Predicted effects of sequence changes in a nanobody against a winged helix-turn-helix regulator

The target was a winged helix-turn-helix transcriptional regulator from Oscillospiraceae, a member of a broad family of DNA-binding proteins. The sequence studied may be one domain of it.

Target sequence: MSELGDMPRISYPVSTLYRRMQRYLSRKLAEEGLPVEAGQLPALLHTYWHPGITQDGIAAGVGIDKGTAARALARLEELSLICRVPDEVDKRVRRIHLTEQGLAIRQQVMDIYSQMYEILYQGLSQQEIAQAAALLGQLSENMHRHLRDTCRGKRQP

The binder was a nanobody of 124 residues, numbered here sequentially along the chain.

Starting design: QVQLQESGGGLEQAGDSLRLSCAASGLTDNSGSMGWFRQAPGKEREFVAYIYLSVGTAYYTNSVKGRFTISRDNAKNTVYLQMNSLKPEDTAVYYCARVPPMFGYFSESNVQYWGQGTQVTVSS

A model of the two together, with the target as the first chain:
């Protein structure tokens, strides 16, 4: 803390931005009559871009613990947007696939995100947007590496 | 179908230079990012460099800053990694990767398409 001095802290701006985006997404999903909840969208998005991804891959991609990923995927499966299929080689592994219904709403979901980013990026140049994305990515990877190293290096007494 | 094809790997001596290429076929836009990861024997795959395709802004891991330069040629859907002042610790399989714009930053967990990898070996 002493080495940080009066450096600006970012945790509050990050969490506030996240909550405001979640409120926007929740409203837009309801307006479009889509049954998916905003909290489940990151898992659904990763499935759109990574068909056949494992449940562990979803957790890693979204940055959430395995239990939270399992609950989001279970909800998406209840909604008939995805299905979980045992891997052909290792039957303990579950692979995530989109259903016909999950594919049918893809464009609506993408349009909602496009509208959100148009709002978010008002007043920013393309260079500023790229820099913000890169800086947030670096911060996220620093924390991810620490959490992974602490878990692996954890020598419980 | 999008495919990433690396080329340019090989055996070099320390201090030499090497240029990697990654040609993307089937890619319909110049959005998101492309870049490189590498994996040395017995080590985890690590980020090397990436570039946002639309704006051309590039980012590097600390160990390669000043030595490696990533660039793109959007007309050819190709990304290049110029590796100067090679060191034995640069020895690895180099994987080209593409991250779609939806995920924002170049991270292994966000990669949609991987190349098959090209070996770079730097002898001392």
């Amino acid at each position: 803390m002493s080495e940080l001095g009066d450096m600006p802290r970012i945790s509050y701006p990050v969490s506030t931005l996240y909550r405001r985006m979640q409120r926007y997404l929740s409203r837009k999903l309801a307006e479009e009559g889509l049954p998916v909840e905003a909290g489940q969208l990151p898992a659904l998005l990763h499935t759109y871009w990574h068909p056949g991804i494992t449940q562990d891959g979803i957790a890693a991609g979204v940055g959430i613990d395995k239990g939270t990923a399992a609950r989001a995927l279970a909800r998406l499966e209840e909604l008939s947007l995805i299905c979980r299929v045992p891997d052909e080689v290792d039957k303990r592994v579950r692979r995530i696939h989109l259903t016909e219904q999950g594919l049918a709403i893809r464009q609506q979901v993408m349009d909602i995100y496009s509208q959100m980013y148009e709002i978010l990026y008002q007043g920013l140049s393309q260079q500023e947007i790229a820099q913000a994305a890169a800086l947030l990515g670096q911060l996220s990877e620093n924390m991810h590496r620490h959490l992974r190293d602490t878990c692996r290096g954890k020598r419980q007494p | 179908q999008v495919q990433l094809q690396e080329s340019g790997g090989g055996l070099e001596q320390a201090g030499d230079s090497l240029r990697l290429s990654c040609a993307a076929s089937g890619l319909t836009d110049n959005s998101g990012s492309m870049g490189w990861f590498r994996q040395a024997p017995g080590k985890e795959r690590e980020f090397v460099a990436y570039i946002y395709l639309s704006v051309g802004t590039a980012y590097y891991t600390n160990s390669v800053k000043g030595r490696f330069t990533i660039s793109r040629d959007n007309a050819k859907n190709t990304v290049y990694l110029q590796m100067n002042s090679l060191k034995p610790e640069d020895t690895a399989v180099y994987y080209c990767a593409r991250v779609p714009p939806m995920f924002g930053y170049f991270s292994e967990s966000n990669v949609q398409y991987w190349g098959q990898g090209t070996q770079v070996t730097v002898s001392s």

All structures and outcomes below were computed by a structure prediction model; none was measured in an assay.

In the starting model, the nanobody sat on a largely helical surface of the target. Its long CDR3 supplied most of the contacts. Pro100, Met102, Phe103 and Gln112 lay against target Trp49, with Met102 also reaching Leu45 and Tyr113, and Phe103 reaching Leu45 and His46. Asn110 hydrogen-bonded to His46, and the backbone of Val111 to His50. Further along, Tyr105 packed on Gly137 and hydrogen-bonded to Ser140. CDR2 covered an alanine-rich helix: Tyr52 lay on Ala130, Val55 on Gln126 and Tyr59 on Ala134. From the framework, Glu44 formed salt bridges with Arg148 and Arg152. This design was the first reference.

The first variant carried Y52E/G104V. In the reference, Tyr52 of CDR2 rested on target Ala130, while Gly104 of CDR3 made only marginal contact with Ala133. Predicted binding was greatly reduced, and the reference was retained. The model did not settle on a reliable placement, so no new contacts could be read. A likely factor is that glutamate put a charge where an aromatic ring had faced alanine, although the added bulk of Val104 could not be separated from it.

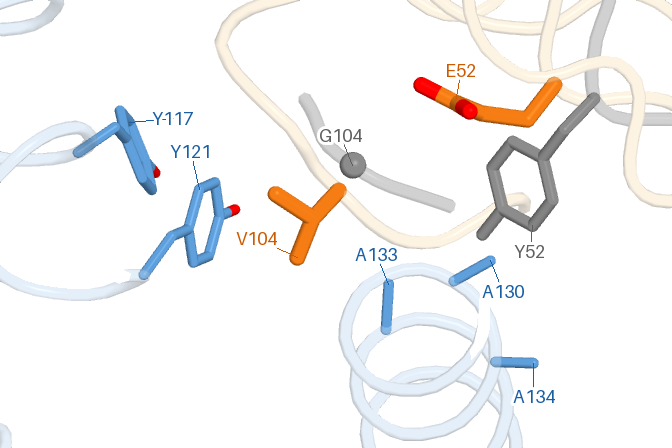
Close-up of Y52E and G104V, with the old side chains in gray, the new ones in orange and target residues Tyr117, Tyr121, Ala130, Ala133 and Ala134 in blue. The close-ups each come from a single predicted structure, whose polar contacts are dashed; a bond that most other predictions lack is treated as absent in the text.

The second variant combined N30S/T57V/N110Y. Asn30 in CDR1 and Thr57 in CDR2 had no steady contact with the target, whereas Asn110 in CDR3 hydrogen-bonded to His46. The modelled interface improved, and all three mutations were carried into a new reference. Tyr110 now packed on His46 and Gly61, and its side chain hydrogen-bonded to the backbone of Gly61; Val57 packed on Ala130. Ser30 still touched nothing steadily. The Glu44 salt bridge with Arg152 and the Phe103 contact with Leu45 were lost. The larger aromatic surface at position 110 may have outweighed those losses, but the three mutations were not tested separately.

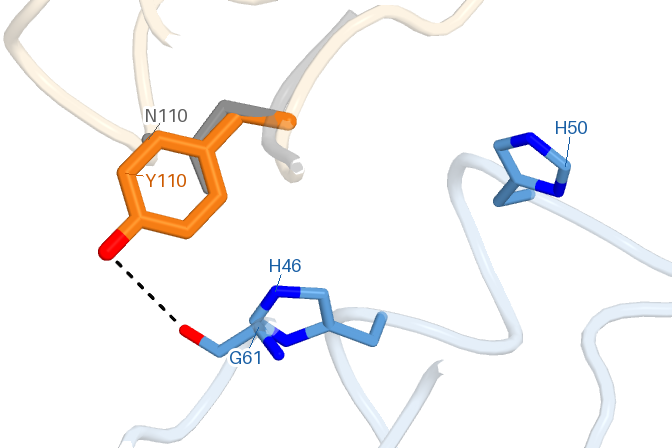
Close-up of N110Y, with target residues His46, His50 and Gly61.

Next came Y52A/F103W. Tyr52 packed on Ala130 and its side chain hydrogen-bonded to the backbone of Ala134; Phe103 packed on His46 and Trp49. Computed binding went down sharply, so neither mutation was kept. Ala52 had no steady contact with the target. Trp103 held His46 and Trp49 and added Leu45, while Tyr110 no longer packed on His46. Alanine has neither the ring nor the hydroxyl of tyrosine, which probably explains the contacts lost at position 52; how much Trp103 contributed to the decline remains open.

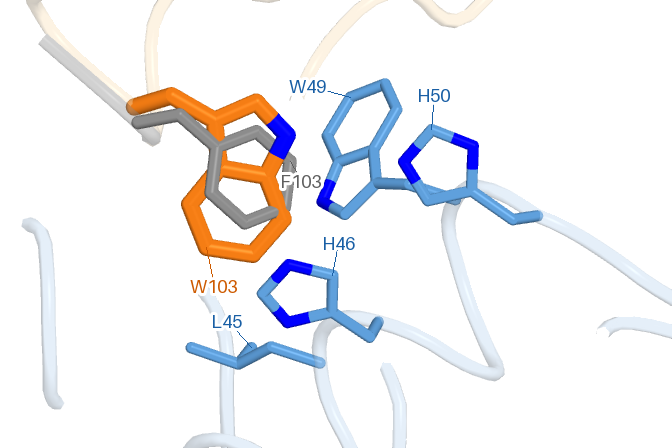
Close-up of F103W, with target residues Leu45, His46, Trp49 and His50.

The variant Y59F/G104L was then compared with the same reference. Tyr59, in CDR2, packed on Ala134, and Gly104 lay at the edge of Ala133. Predicted affinity decreased by a large margin, and the reference stood. No dependable placement emerged for either new side chain. Y59F removed only a hydroxyl, whereas G104L added a bulky side chain close to the helix, so crowding at position 104 is a plausible cause, though not an isolated one.

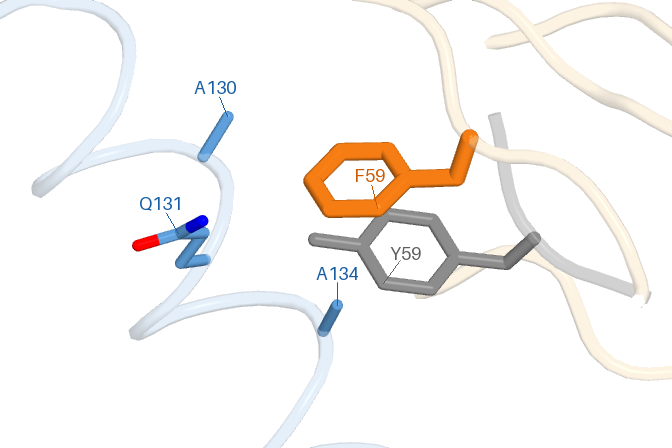
Close-up of Y59F, with target residues Ala130, Gln131 and Ala134.

Three CDR3 positions around target Trp49 changed together in P100W/M102V/Q112F. Pro100 and Gln112 both packed on Trp49, and Met102 touched Leu45, Trp49 and Tyr113. The modelled interface deteriorated badly, and none of the mutations was carried forward. The predicted arrangement was too uncertain for contacts to be assigned. Two large aromatic side chains and a shortened one may have upset the fit around Trp49, but the variant does not show which mutation mattered most.

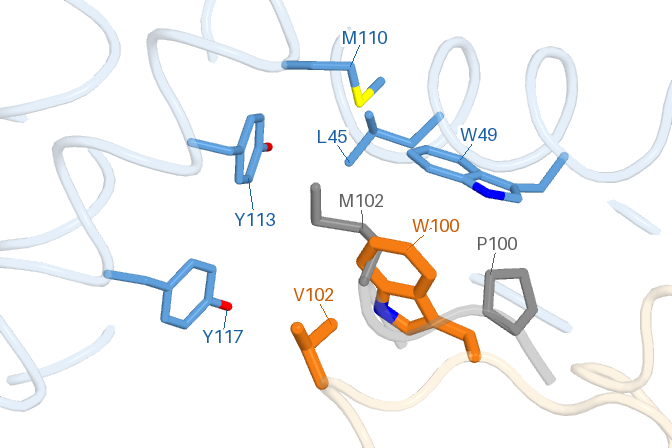
Close-up of M102V and P100W, with the variant laid onto the earlier design's pose and target residues Leu45, Trp49, Met110, Tyr113 and Tyr117 drawn.

The variant M102F/S109N again altered CDR3. Met102 lay against Leu45, Trp49 and Tyr113, while Ser109 only grazed Gly61. Predicted binding was improved, and both mutations entered the reference. Phe102 kept the same three neighbors, and Asn109 came near His46, His50, Ala60 and Gly61 without making a firm contact. Val57 lost its packing on Ala130. An aromatic side chain suits a site lined by Leu45, Trp49 and Tyr113, which may account for part of the gain; the share due to Asn109 is unknown.

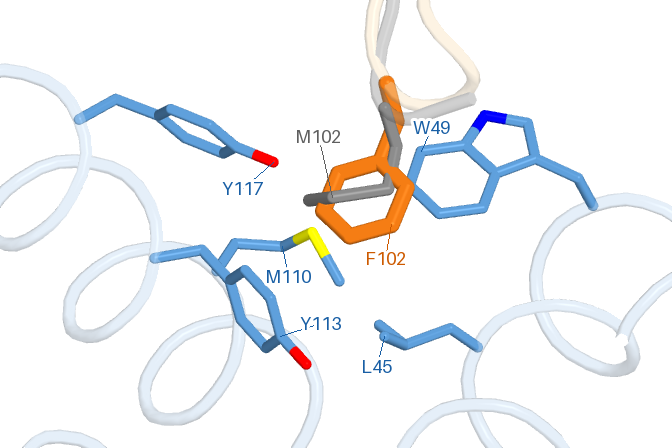
Close-up of M102F, with target residues Leu45, Trp49, Met110, Tyr113 and Tyr117.

P100N/Y105F/Y110P followed. Pro100 packed on Trp49. Tyr105 packed on Gly137 and Glu141 and hydrogen-bonded to Glu141. Tyr110 packed on His46 and Gly61, and its backbone hydrogen-bonded to His50. Computed binding fell steeply, leaving the reference as it was. The model gave no trustworthy position for the altered loop. Phenylalanine cannot make the hydrogen bond that the hydroxyl of Tyr105 made to Glu141, and Y110P removed an aromatic side chain, so several losses may have combined.

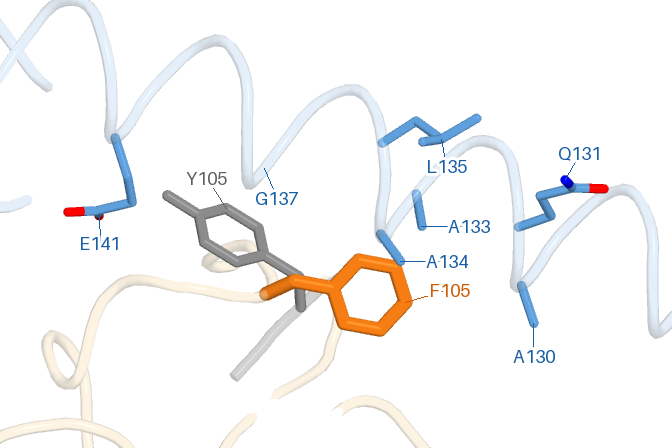
Close-up of Y105F, with the variant laid onto the earlier design's pose and target residues Ala130, Gln131, Ala133, Ala134, Leu135, Gly137 and Glu141 drawn.

In Y50N/F102Y/G104N, one mutation lay in CDR2 and two in CDR3. Tyr50 came only marginally near Ala134, Phe102 packed on Leu45, Trp49 and Tyr113, and Gly104 skirted Ala133. Predicted affinity decreased greatly, and the reference was unchanged. None of the three new residues kept a steady contact. The backbone hydrogen bonds from Tyr110 and Val111 to His50 disappeared, as did the Phe103 contact with His50, although Val57 gained Gln127 and Tyr105 gained Ala133. The added polarity at position 102 may have suited its largely hydrophobic surroundings poorly, but the other two mutations could also have displaced the loop.

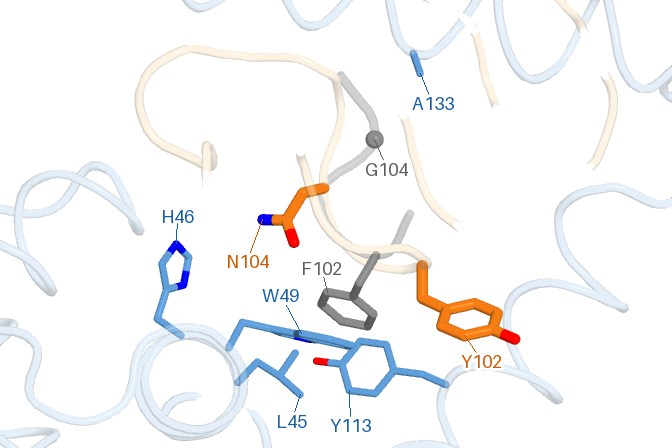
Close-up of F102Y and G104N, with target residues Leu45, His46, Trp49, Tyr113 and Ala133.

The next variant was Y59G/F102L/V111I. Tyr59 packed on Ala134, Phe102 on Leu45, Trp49 and Tyr113, and the backbone of Val111 hydrogen-bonded to His50. The modelled interface became far worse, and all three mutations were dropped. Its placement was too unsure to yield contacts. Glycine offers no side chain to cover Ala134, and leucine lacks the aromatic ring of Phe102; either loss could have contributed.

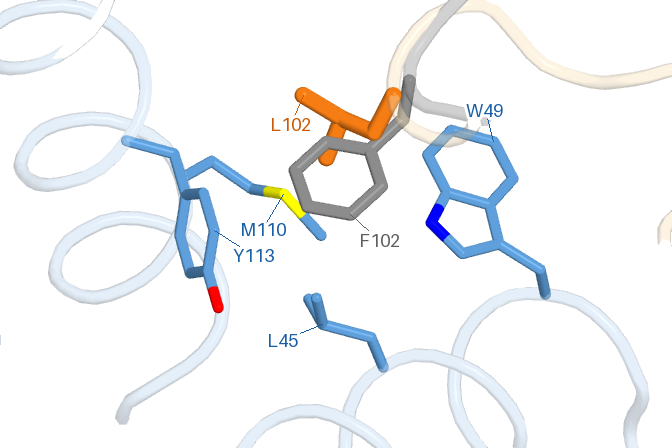
Close-up of F102L, with target residues Leu45, Trp49, Met110 and Tyr113.

Y52S/Y110E changed one tyrosine in CDR2 and one in CDR3. Tyr52 packed on Ala130; Tyr110 packed on His46 and Gly61 and hydrogen-bonded to His50 through its backbone. Predicted binding was strongly reduced, so the reference was kept. Ser52 found no steady partner. Glu110 packed on His46 and hydrogen-bonded to it, but the Gly61 packing and the backbone hydrogen bond to His50 were gone. One new polar contact probably did not replace the surface of two aromatic rings.

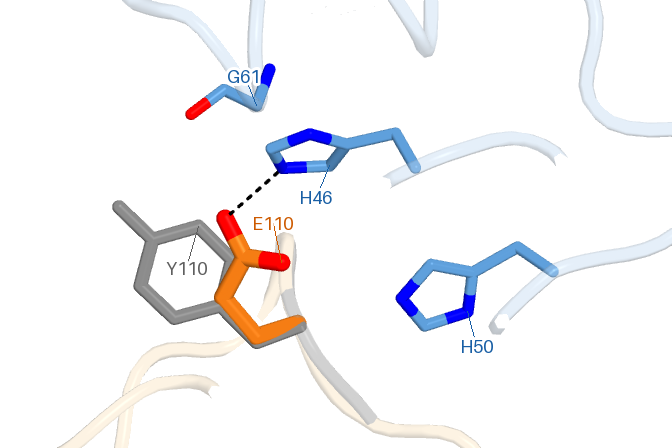
Close-up of Y110E, with target residues His46, His50 and Gly61.

With N109S/Y110N, two neighboring CDR3 residues changed. Asn109 lay loosely near His46, His50, Ala60 and Gly61, and Tyr110 made the contacts just described. Computed binding went down, though less drastically than in the preceding variant, and the reference remained in place. Ser109 stayed near His50, Ala60 and Gly61, while Asn110 made only glancing contact with His46, His50 and Gly61. The smaller side chain at position 110 likely gave up packing surface, with an uncertain contribution from Ser109.

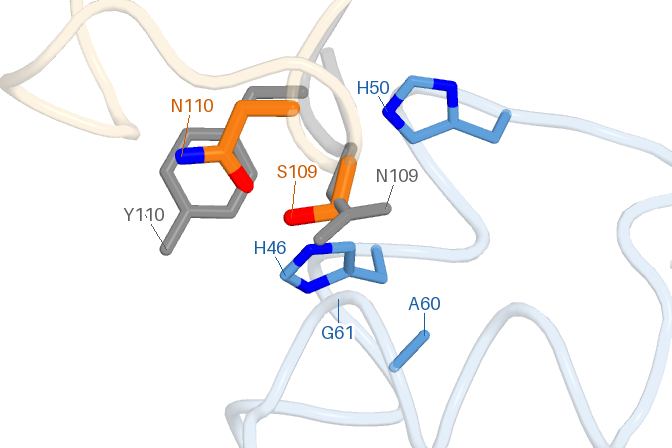
Close-up of Y110N and N109S, with target residues His46, His50, Ala60 and Gly61.

Y50L/Y59S/Q112Y came next. Tyr50 sat at the margin of Ala134, Tyr59 packed on the same residue, and Gln112 packed on Trp49. The modelled interface deteriorated severely, and the reference was retained. Tyr112 made more contacts than glutamine had, packing on His46, Trp49 and His50 and hydrogen-bonding to His46. Leu50 and Ser59, however, had no steady contact, and the backbone hydrogen bonds from Tyr110 and Val111 to His50 were lost. Gains elsewhere included a Glu44 salt bridge with Arg148. The lost cover over Ala134 may have outweighed the added contacts.

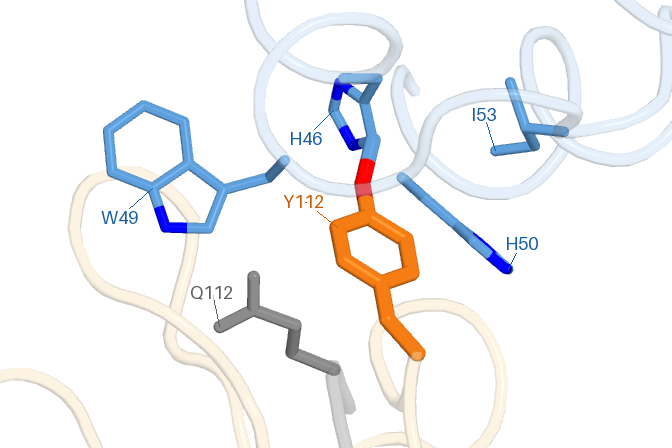
Close-up of Q112Y, with target residues His46, Trp49, His50 and Ile53.

The variant S31T/S33T was confined to CDR1, where neither serine had a steady contact with the target. Predicted affinity increased, and both threonines joined the reference. They still did not touch the target. The one contact gained was a hydrogen bond from the side chain of Tyr52 to the backbone of Ala130. An indirect effect on the neighboring loops is possible, but the contacts do not establish why the prediction improved.

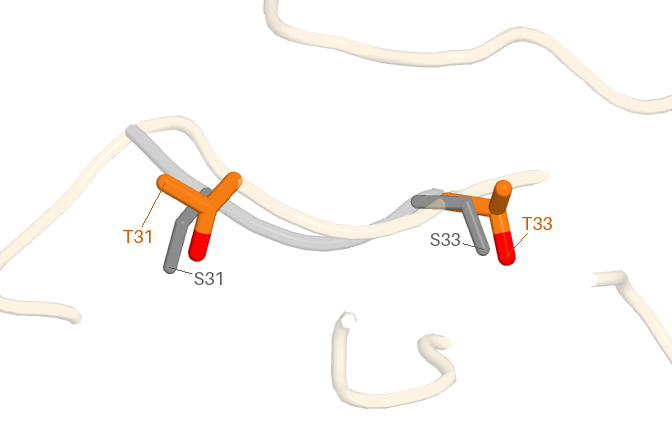
Close-up of S31T and S33T, with no target residue close enough to be drawn.

Y50K/F103R/Y105F was tested against this updated reference. Tyr50 was marginal to Ala134, Phe103 packed on His46, Trp49 and His50, and Tyr105 packed on Gly137 and Glu141 with a hydrogen bond to Glu141. Computed binding dropped heavily, and no mutation was kept. No reliable set of contacts could be assigned. Replacing Phe103 with a charged arginine probably suited the aromatic surroundings less well, while Y105F again removed a hydroxyl; their effects were not separated.

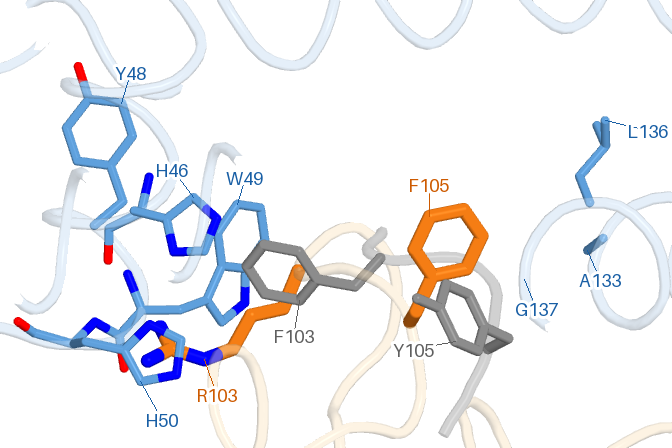
Close-up of Y105F and F103R, with the variant laid onto the earlier design's pose and target residues His46, Tyr48, Trp49, His50, Ala133, Leu136 and Gly137 drawn.

G104T/Y105L altered adjacent CDR3 residues. Gly104 lay beside Ala133, and Tyr105 had the Gly137 and Glu141 contacts described above. Predicted binding was much reduced, and the reference did not change. Thr104 remained marginal to Ala133, and Leu105 packed on Ala133 and Gly137. Hydrogen bonds to Glu141 from Tyr105 and Ser107 were lost, as were those from Tyr52 to the backbones of Ala130 and Ala134. Leucine cannot hydrogen-bond through its side chain, which plausibly explains the direct loss at position 105.

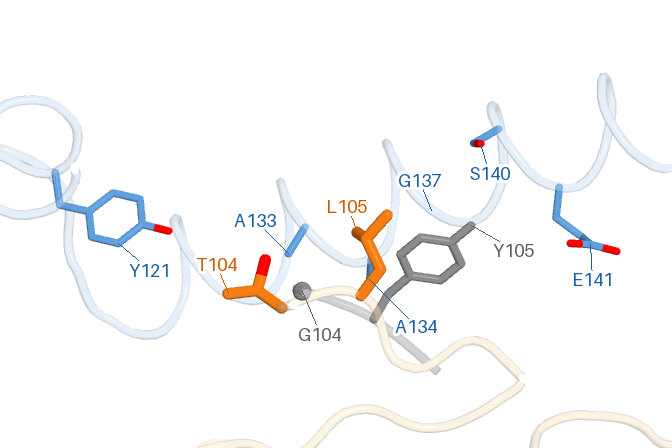
Close-up of Y105L and G104T, with target residues Tyr121, Ala133, Ala134, Gly137, Ser140 and Glu141.

The best design overall was therefore the reference containing N30S, S31T, S33T, T57V, M102F, S109N and N110Y. Its predicted binding was far better than that of the starting design, and its modelled interface was confident.

Final design: QVQLQESGGGLEQAGDSLRLSCAASGLTDSTGTMGWFRQAPGKEREFVAYIYLSVGVAYYTNSVKGRFTISRDNAKNTVYLQMNSLKPEDTAVYYCARVPPFFGYFSENYVQYWGQGTQVTVSS

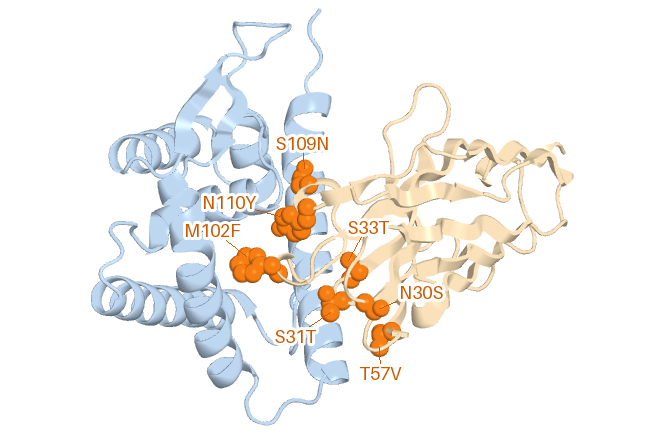
The whole final complex, with the target in pale blue, the binder in pale orange and the side chains that differ from the start shown as orange spheres.

Taken together, the predictions favored a binder that covers two neighboring parts of this target. Around Leu45, Trp49 and Tyr113, they favored phenylalanine at position 102; valine, tyrosine and leucine there all appeared in weaker variants, though always with other mutations. Phe103 and Pro100 were best left in place, as was Gln112, whose aromatic replacements did not help even when one gained contacts. Near His46 and Gly61, tyrosine at position 110 was favored over asparagine, glutamate and proline, again with companion mutations in every test.

Along the alanine-rich helix, the predictions favored keeping Tyr52 and Tyr59, which combine aromatic surface with polar hydroxyls. Tyr105 was favored near Gly137 and Glu141, where both phenylalanine and leucine accompanied large predicted losses. Gly104 was best kept small: valine, leucine, asparagine and threonine all occurred in much weaker variants, although none was tested alone. Charge at positions 52 or 103, and loss of aromatic surface at 52, 59 or 110, were the changes to avoid. The CDR1 threonines were also favored, but as a pair and without a clear contact-based reason.